A site built from loops, with acidic side chains and lysines interspersed among exposed aromatic and aliphatic groups, poses a mixed chemical problem: a binder has to cover the nonpolar surface without leaving nearby charges unpaired. The target here was a CUB domain-containing protein from Ovalentaria, possibly a single domain of it, and the binder was a 74-residue minibinder. All structures were predicted, and every effect described rests on a computed assessment of the interface rather than on an experiment.

Target sequence: LWLSINCNVVLTEAQGDFTSPCYPQKYPNSHTCKWTMQAPTGFIIQLSFLDFELEEAQDCMYDRVVVNTGSTESKFCGLTARGLTLNSTRNVMEVSFISDFSIQKKGFTVSFQHDLKQAVGMLL

Starting binder sequence: NEEEKEERIEEAMTKVKKIIGNMIMNVKKEAERRARERGEHHASEADQMMVEMIKMPIMMIVKMIVMLIKIILQ

Modelled complex:
């Protein structure tokens, strides 16, 4: 039986940022955090990874960040999310960070904001 | 050389995790291949549970190996 440290955060502000634990220091092993971003009805959430470095593995089986946009769920590890921007389909977006028992990297930093759903769809 | 010891430990841990990761991925690929032979698009729930049941003891062994590496190389 393995116990991990859990944190769960709900974010409702119109814009903000968050990081993996200890960023830019190496993140702790055996850690699980979830950030749930909630916007008012009619808004979506745009999320950008400003920095990203996790243990790289096939299928991200060790350390990973999982982003749920409402329509898709994507896993990221290694350097794959660095500079990536994702939009939610509705007014909720979830980001989960899970680290396994070994190997620590710098982690990540995220910036997010609420956007009007129609404005995102009108980009050229 | 404390920095050198940490580097050697991380290198050894990475090699072990890579080998085990490849083994687990081969098991998952085999489960998906069997599902396709049955005309399914994805591995069945039973196949997925079997893969997870195999992963658990393997990951415990990997954790023990990693702990031993840290002890030996410290």
């Amino acid at each position: 039986l393995w116990l991990s440290i859990n944190c769960n955060v709900v974010l409702t502000e119109a814009q903000g940022d968050f990081t993996s634990p200890c960023y830019p220091q190496k993140y702790p092993n055996s850690h699980t955090c979830k950030w749930t971003m909630q916007a008012p009805t009619g808004f979506i959430i745009q999320l950008s990874f400003l920095d990203f470095e996790l243990e790289e593995a096939q299928d991200c089986m060790y350390d990973r960040v999982v982003v749920n946009t409402g329509s898709t769920e994507s896993k990221f590890c290694g350097l794959t999310a660095r500079g990536l921007t994702l939009n939610s389909t509705r007014n909720v977006m979830e980001v989960s960070f899970i680290s396994d028992f070994s190997i620590q990297k710098k982690g990540f930093t995220v910036s997010f904001q609420h956007d009007l759903k129609q404005a995102v769809g009108m980009l050229l | 050389n404390e920095e050198e010891k940490e580097e050697r430990i991380e290198e050894a841990m990475t090699k072990v995790k890579k080998i085990i990761g490849n083994m687990i991925m081969n098991v998952k690929k085999e489960a998906e291949r069997r599902a396709r032979e049955r005309g399914e698009h994805h591995a069945s729930e039973a196949d997925q549970m079997m893969v997870e049941m195999i992963k658990m003891p393997i990951m415990m062994i990997v954790k023990m190996i990693v702990m031993l590496i840290k002890i030996i190389l410290q």

Binder helix 1 ran along target E55, Q58, D59, M61, Y62, D100, S102, I103 and K105, while helix 2 lay mainly against target F101. Each round mutated the parent, meaning the best design up to that point. All mutated positions belong to the binder.

Round 1 changed K to E at position 17 and K to L at position 63. K17 had formed salt bridges with target E55 and D100, hydrogen-bonded to S102 and Y62, and lain against Y62 and I103; K63 had touched target W2 and F101. The variant was predicted to bind more weakly, and no reliable binding mode emerged. A carboxylate between two target acids would probably be repelled, although the second mutation may have contributed.

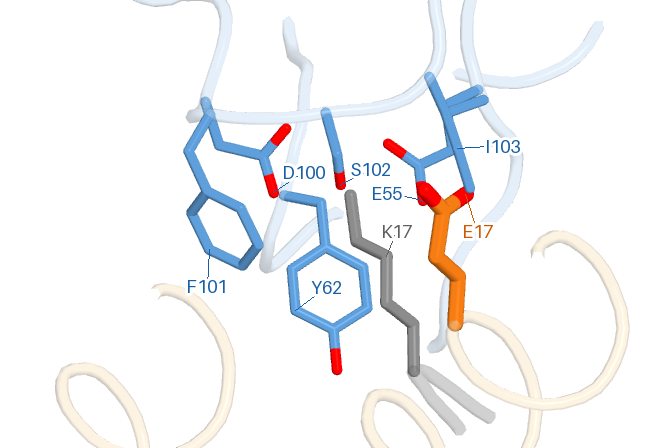
K to E at position 17, overlaid on the parent's pose near target E55, Y62 and D100, with the old side chain gray, the new one orange and target residues blue. Throughout, dashed lines are the polar contacts of just the one model drawn; a bond that most other predictions lack is treated as absent in the text.

Round 2 combined K to A at position 17, the partner of the target acids, with I to L at position 20, which had grazed target Y62. Predicted affinity decreased. The complex could not be modelled with confidence, plausibly because alanine has neither the reach nor the charge of lysine.

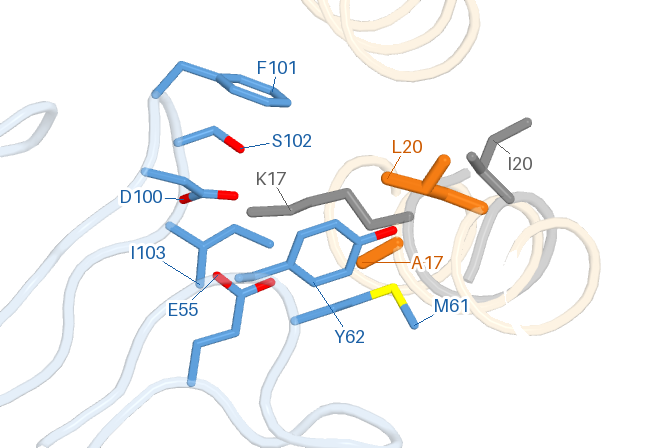
K to A at position 17 and I to L at position 20, overlaid on the parent's pose near target E55, M61, Y62 and D100.

Round 3 introduced M to Q at position 13, where the methionine had rested on target I103. This design outperformed the parent in silico by a wide margin and replaced it. Q13 still lay on I103, and a backbone hydrogen bond from binder G21 to target Y62 dropped out. These contacts did not explain the gain, though an amide may suit a partly exposed position better than methionine.

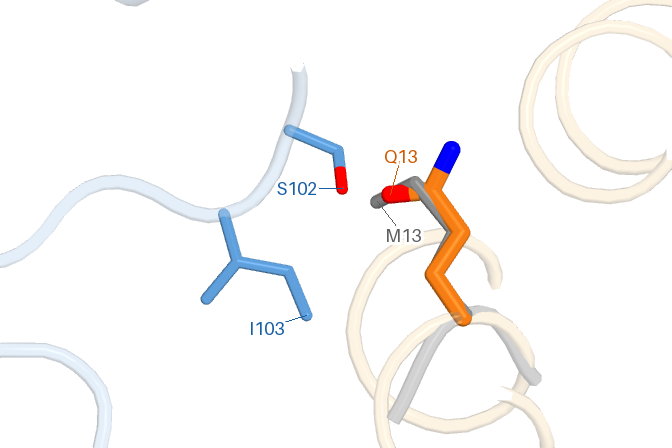
M to Q at position 13, beside target S102 and I103.

Round 4 made two mutations in helix 1, E to K at position 11 and K to H at position 18. Neither original residue had touched the target consistently. The pair was predicted to be harmless but of no benefit, so the parent was kept. K11 found no lasting partner, while H18 hydrogen-bonded to target Q58. Such a bond may gain little over bonding to water.

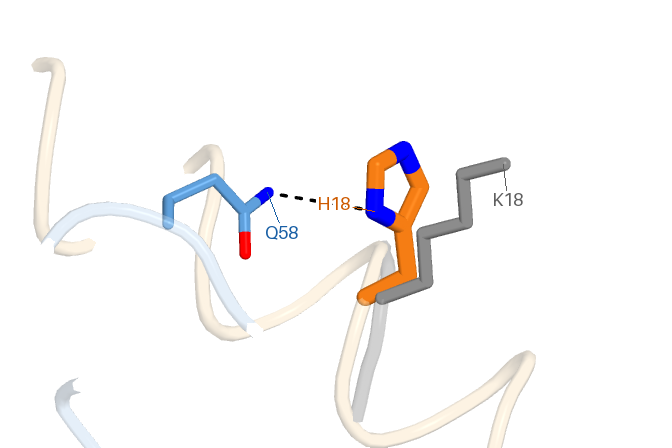
K to H at position 18, beside target Q58.

Round 5 changed V to F at position 62 and K to L at position 63, both of which had contacted target F101 from helix 2. Together they were predicted to be very harmful. The variant had no dependable placement. A large ring may have crowded F101, or the lysine may have been needed; the two effects could not be separated.

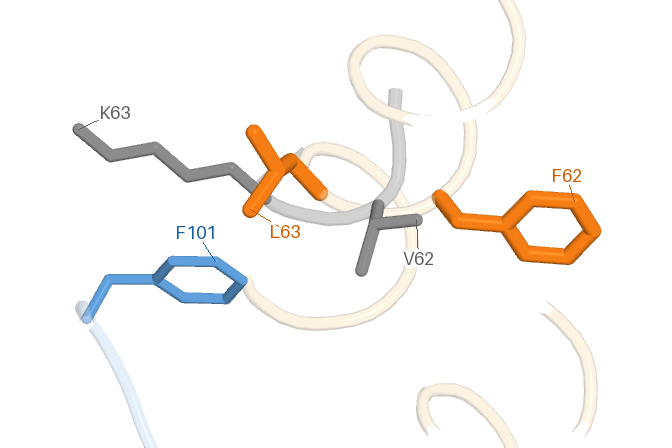
V to F at position 62 and K to L at position 63, with target F101.

Round 6 paired K to R at position 29, previously without a stable contact, with V to T at position 62, which had lain against target F101. Predicted affinity increased, and both mutations were carried forward. T62 kept the F101 contact, R29 brushed target Q58, and binder M25 settled against target M61. Threonine retains valine's branched shape while adding a hydroxyl, which may suit the edge of an interface, but either mutation could have been responsible.

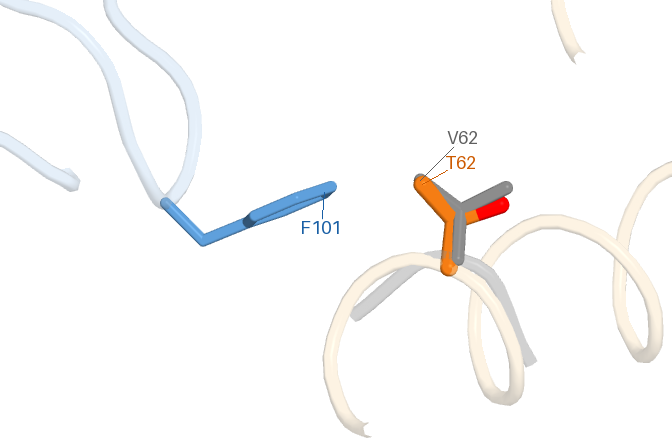
V to T at position 62, next to target F101.

Round 7 tested I to G at position 20, where the isoleucine had made only glancing contact with target Y62. The mutation was expected to hurt. G20 remained marginally in touch with Y62, but binder T62 lost its contact with target F101. Glycine may have loosened helix 1 or removed support between the helices.

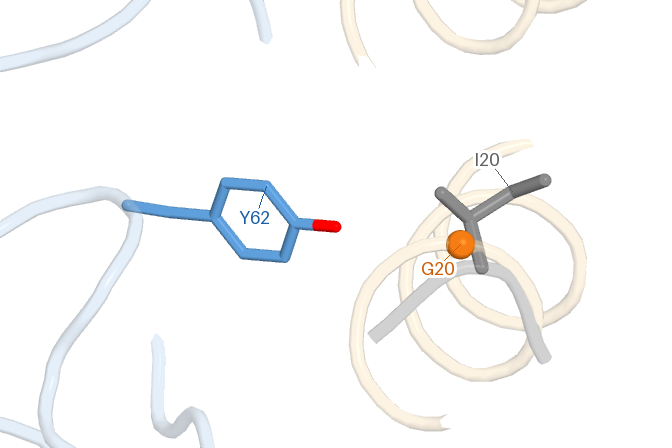
I to G at position 20 near target Y62, with the old binder overlaid on the new pose.

Round 8 made the mutations M to S at position 25 and T to V at position 62. M25 had covered target Q58, D59 and M61, and T62 had met target F101. The variant underperformed in silico. S25 touched Q58 and hydrogen-bonded to D59 but did not reach M61, while V62 stayed on F101. The new bond perhaps failed to repay the lost nonpolar contact, though the return to valine may also have mattered.

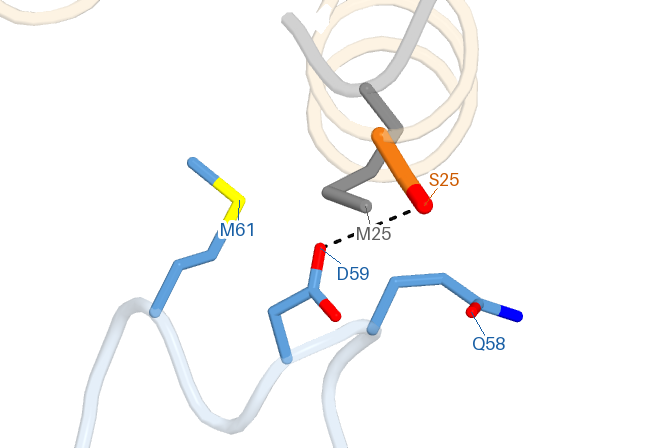
M to S at position 25, among target Q58, D59 and M61.

Round 9 combined K to L at position 17 with I to E at position 24. K17, besides its polar bonds, had packed between target Y62, F101 and I103, and I24 had rested on target M61. Predicted affinity decreased sharply, leaving no credible pose. Leucine could not pair with the target acids, and glutamate would have brought negative charge to a nonpolar contact near target D59.

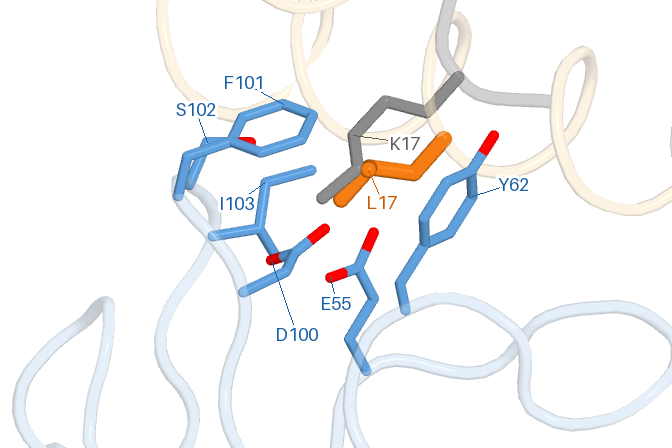
K to L at position 17, overlaid on the parent's pose near target E55, Y62, D100 and F101.

Round 10 changed T to L at position 14, which had skimmed target I103, and K to F at position 17, which had bridged target E55 and D100. Much weaker binding was predicted. The binder's placement became uncertain, suggesting that added hydrophobic bulk was no substitute for the charge.

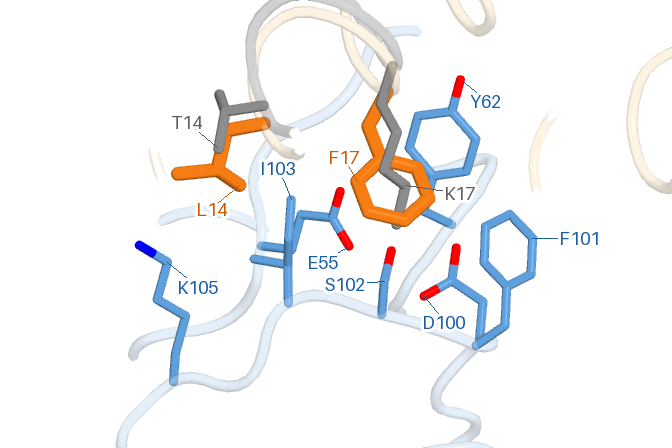
T to L at position 14 and K to F at position 17, overlaid on the parent's pose near target E55, D100, I103 and K105.

Round 11 introduced G to F at position 21 and K to F at position 63. In this parent, G21 had a backbone hydrogen bond to target Y62, and K63 lay on target F101. The design underperformed badly in silico and gave no trustworthy complex. A ring at position 21 may have obstructed the close approach of helix 1, although position 63 could share the blame.

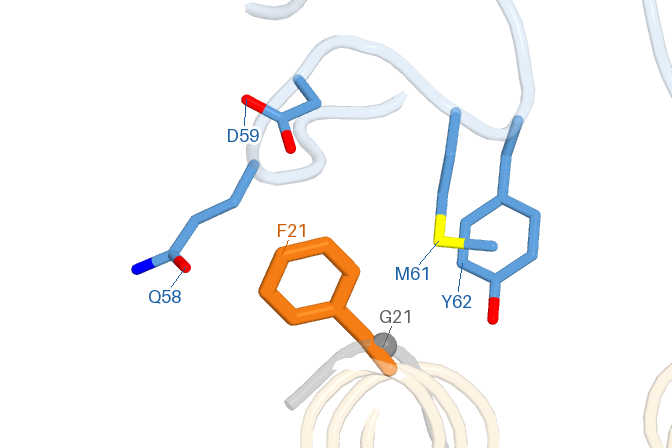
G to F at position 21, near target Q58, D59, M61 and Y62.

Round 12 made a single mutation, K to S at position 17, where the lysine had bonded to target E55, D100, S102 and Y62. It was predicted to be severely harmful, and no well-defined pose was obtained. This isolated the importance of K17: a short, neutral hydroxyl apparently could not replace a long side chain ending in a positive charge.

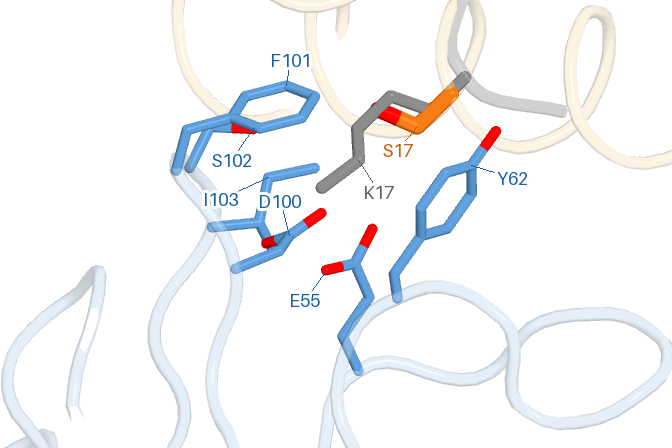
K to S at position 17, overlaid on the parent's pose near target E55, Y62, D100 and S102.

Round 13 paired I to L at position 20, at the fringe of target Y62, with A to L at position 43, a loop position with no persistent target contact. The variant was predicted to bind more tightly and became the parent. L20 still only grazed Y62, L43 stayed clear of the target, and binder M59 lost contact with target F101. The interface offered no explanation; leucine's preference for helices or better internal packing may have helped.

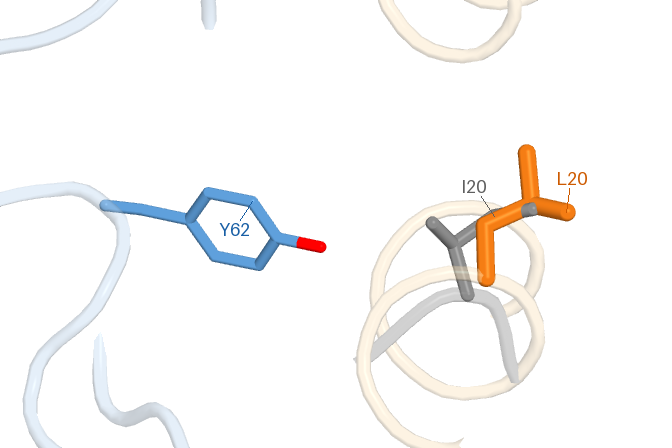
I to L at position 20, beside target Y62.

Round 14 changed E to D at position 10 and V to I at position 66. E10 had formed salt bridges with target K26 and K105 and leaned on I103; V66 had touched target F101. These mutations were expected to hurt. D10 lost the salt bridges and scarcely reached I103, whereas I66 stayed on F101 and binder M59 returned to it. The shorter acid was the likelier cause, though it was not tested alone.

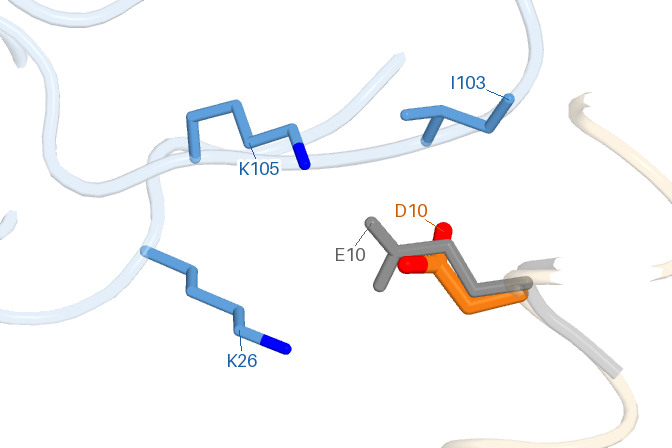
E to D at position 10, near target K26, I103 and K105.

Round 15 tested K to R at position 17, the center of the polar network around target E55, D100 and S102. Predicted affinity decreased steeply. R17 kept the salt bridges and a hydrogen bond to S102, but lost the bond to the S102 backbone and the packing against E55 and F101. Binder Q13 also came off target I103. Charge alone thus seemed insufficient, and the broad guanidinium group probably fitted less well than lysine's compact ammonium.

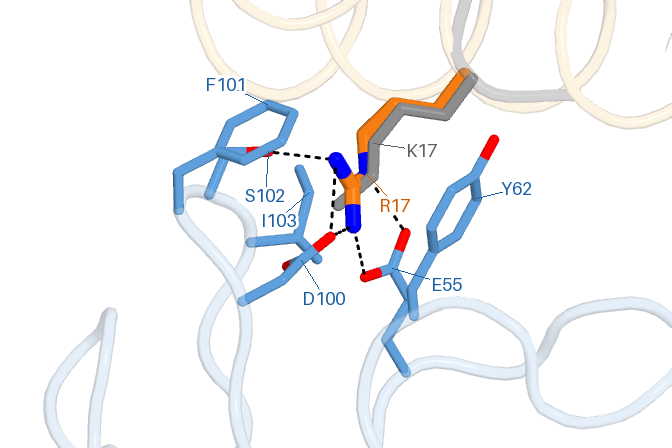
K to R at position 17, among target E55, Y62, D100, F101, S102 and I103.

Round 16 combined E to V at position 10, the partner of target K26 and K105, with G to Q at position 21, whose backbone had bonded to target Y62. Binding was predicted to be weaker. V10 made no lasting contact. Q21 packed against target A57, Q58, M61 and Y62 and hydrogen-bonded to the Q58 backbone instead of Y62, while binder N22 gained a bond to Q58. The additions may not have offset the lost salt bridges, or the glutamine may itself have been costly.

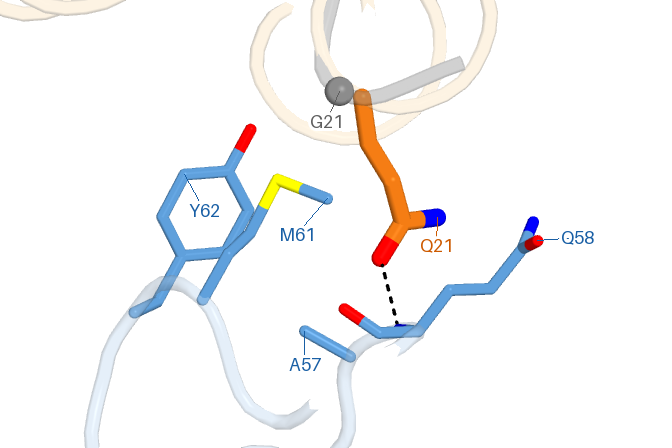
G to Q at position 21, among target A57, Q58, M61 and Y62.

The best design overall came from round 13. It carried Q13, L20, R29, L43 and T62, had a confidently modelled interface, and far outperformed the starting design in silico.

Final binder sequence: NEEEKEERIEEAQTKVKKILGNMIMNVKREAERRARERGEHHLSEADQMMVEMIKMPIMMITKMIVMLIKIILQ

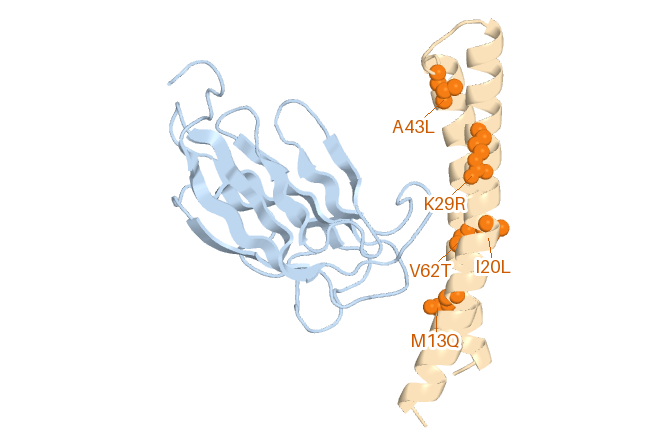
The final complex, with the target pale blue, the binder pale orange and side chains that differ from the start as orange spheres.

For this target, the predictions favored above all a lysine at binder position 17, pairing with target E55 and D100 and hydrogen-bonding to S102. Every variant that replaced it, even with arginine, fared worse. Complementary charges flanked this anchor: binder E10 reached target K26 and K105, and binder K28, which was never varied, paired with target D59. Glutamine was preferred to methionine at position 13, over target I103. The best design also kept glycine at position 21 near target Y62, a long nonpolar side chain at 25 across target M61, and an arginine at 29 bonded to target Q58. On helix 2, binder M59 met target Y62, while T62, K63 and V66 surrounded target F101.

The predictions argued against glycine at position 20. Less directly, because these changes came in pairs, they also disfavored shortening or removing the acid at 10, shrinking 25, enlarging 21, placing an aromatic ring at 62 and making 63 hydrophobic. Preserving the reach and fit of the charged side chains appeared to matter more than adding contacts.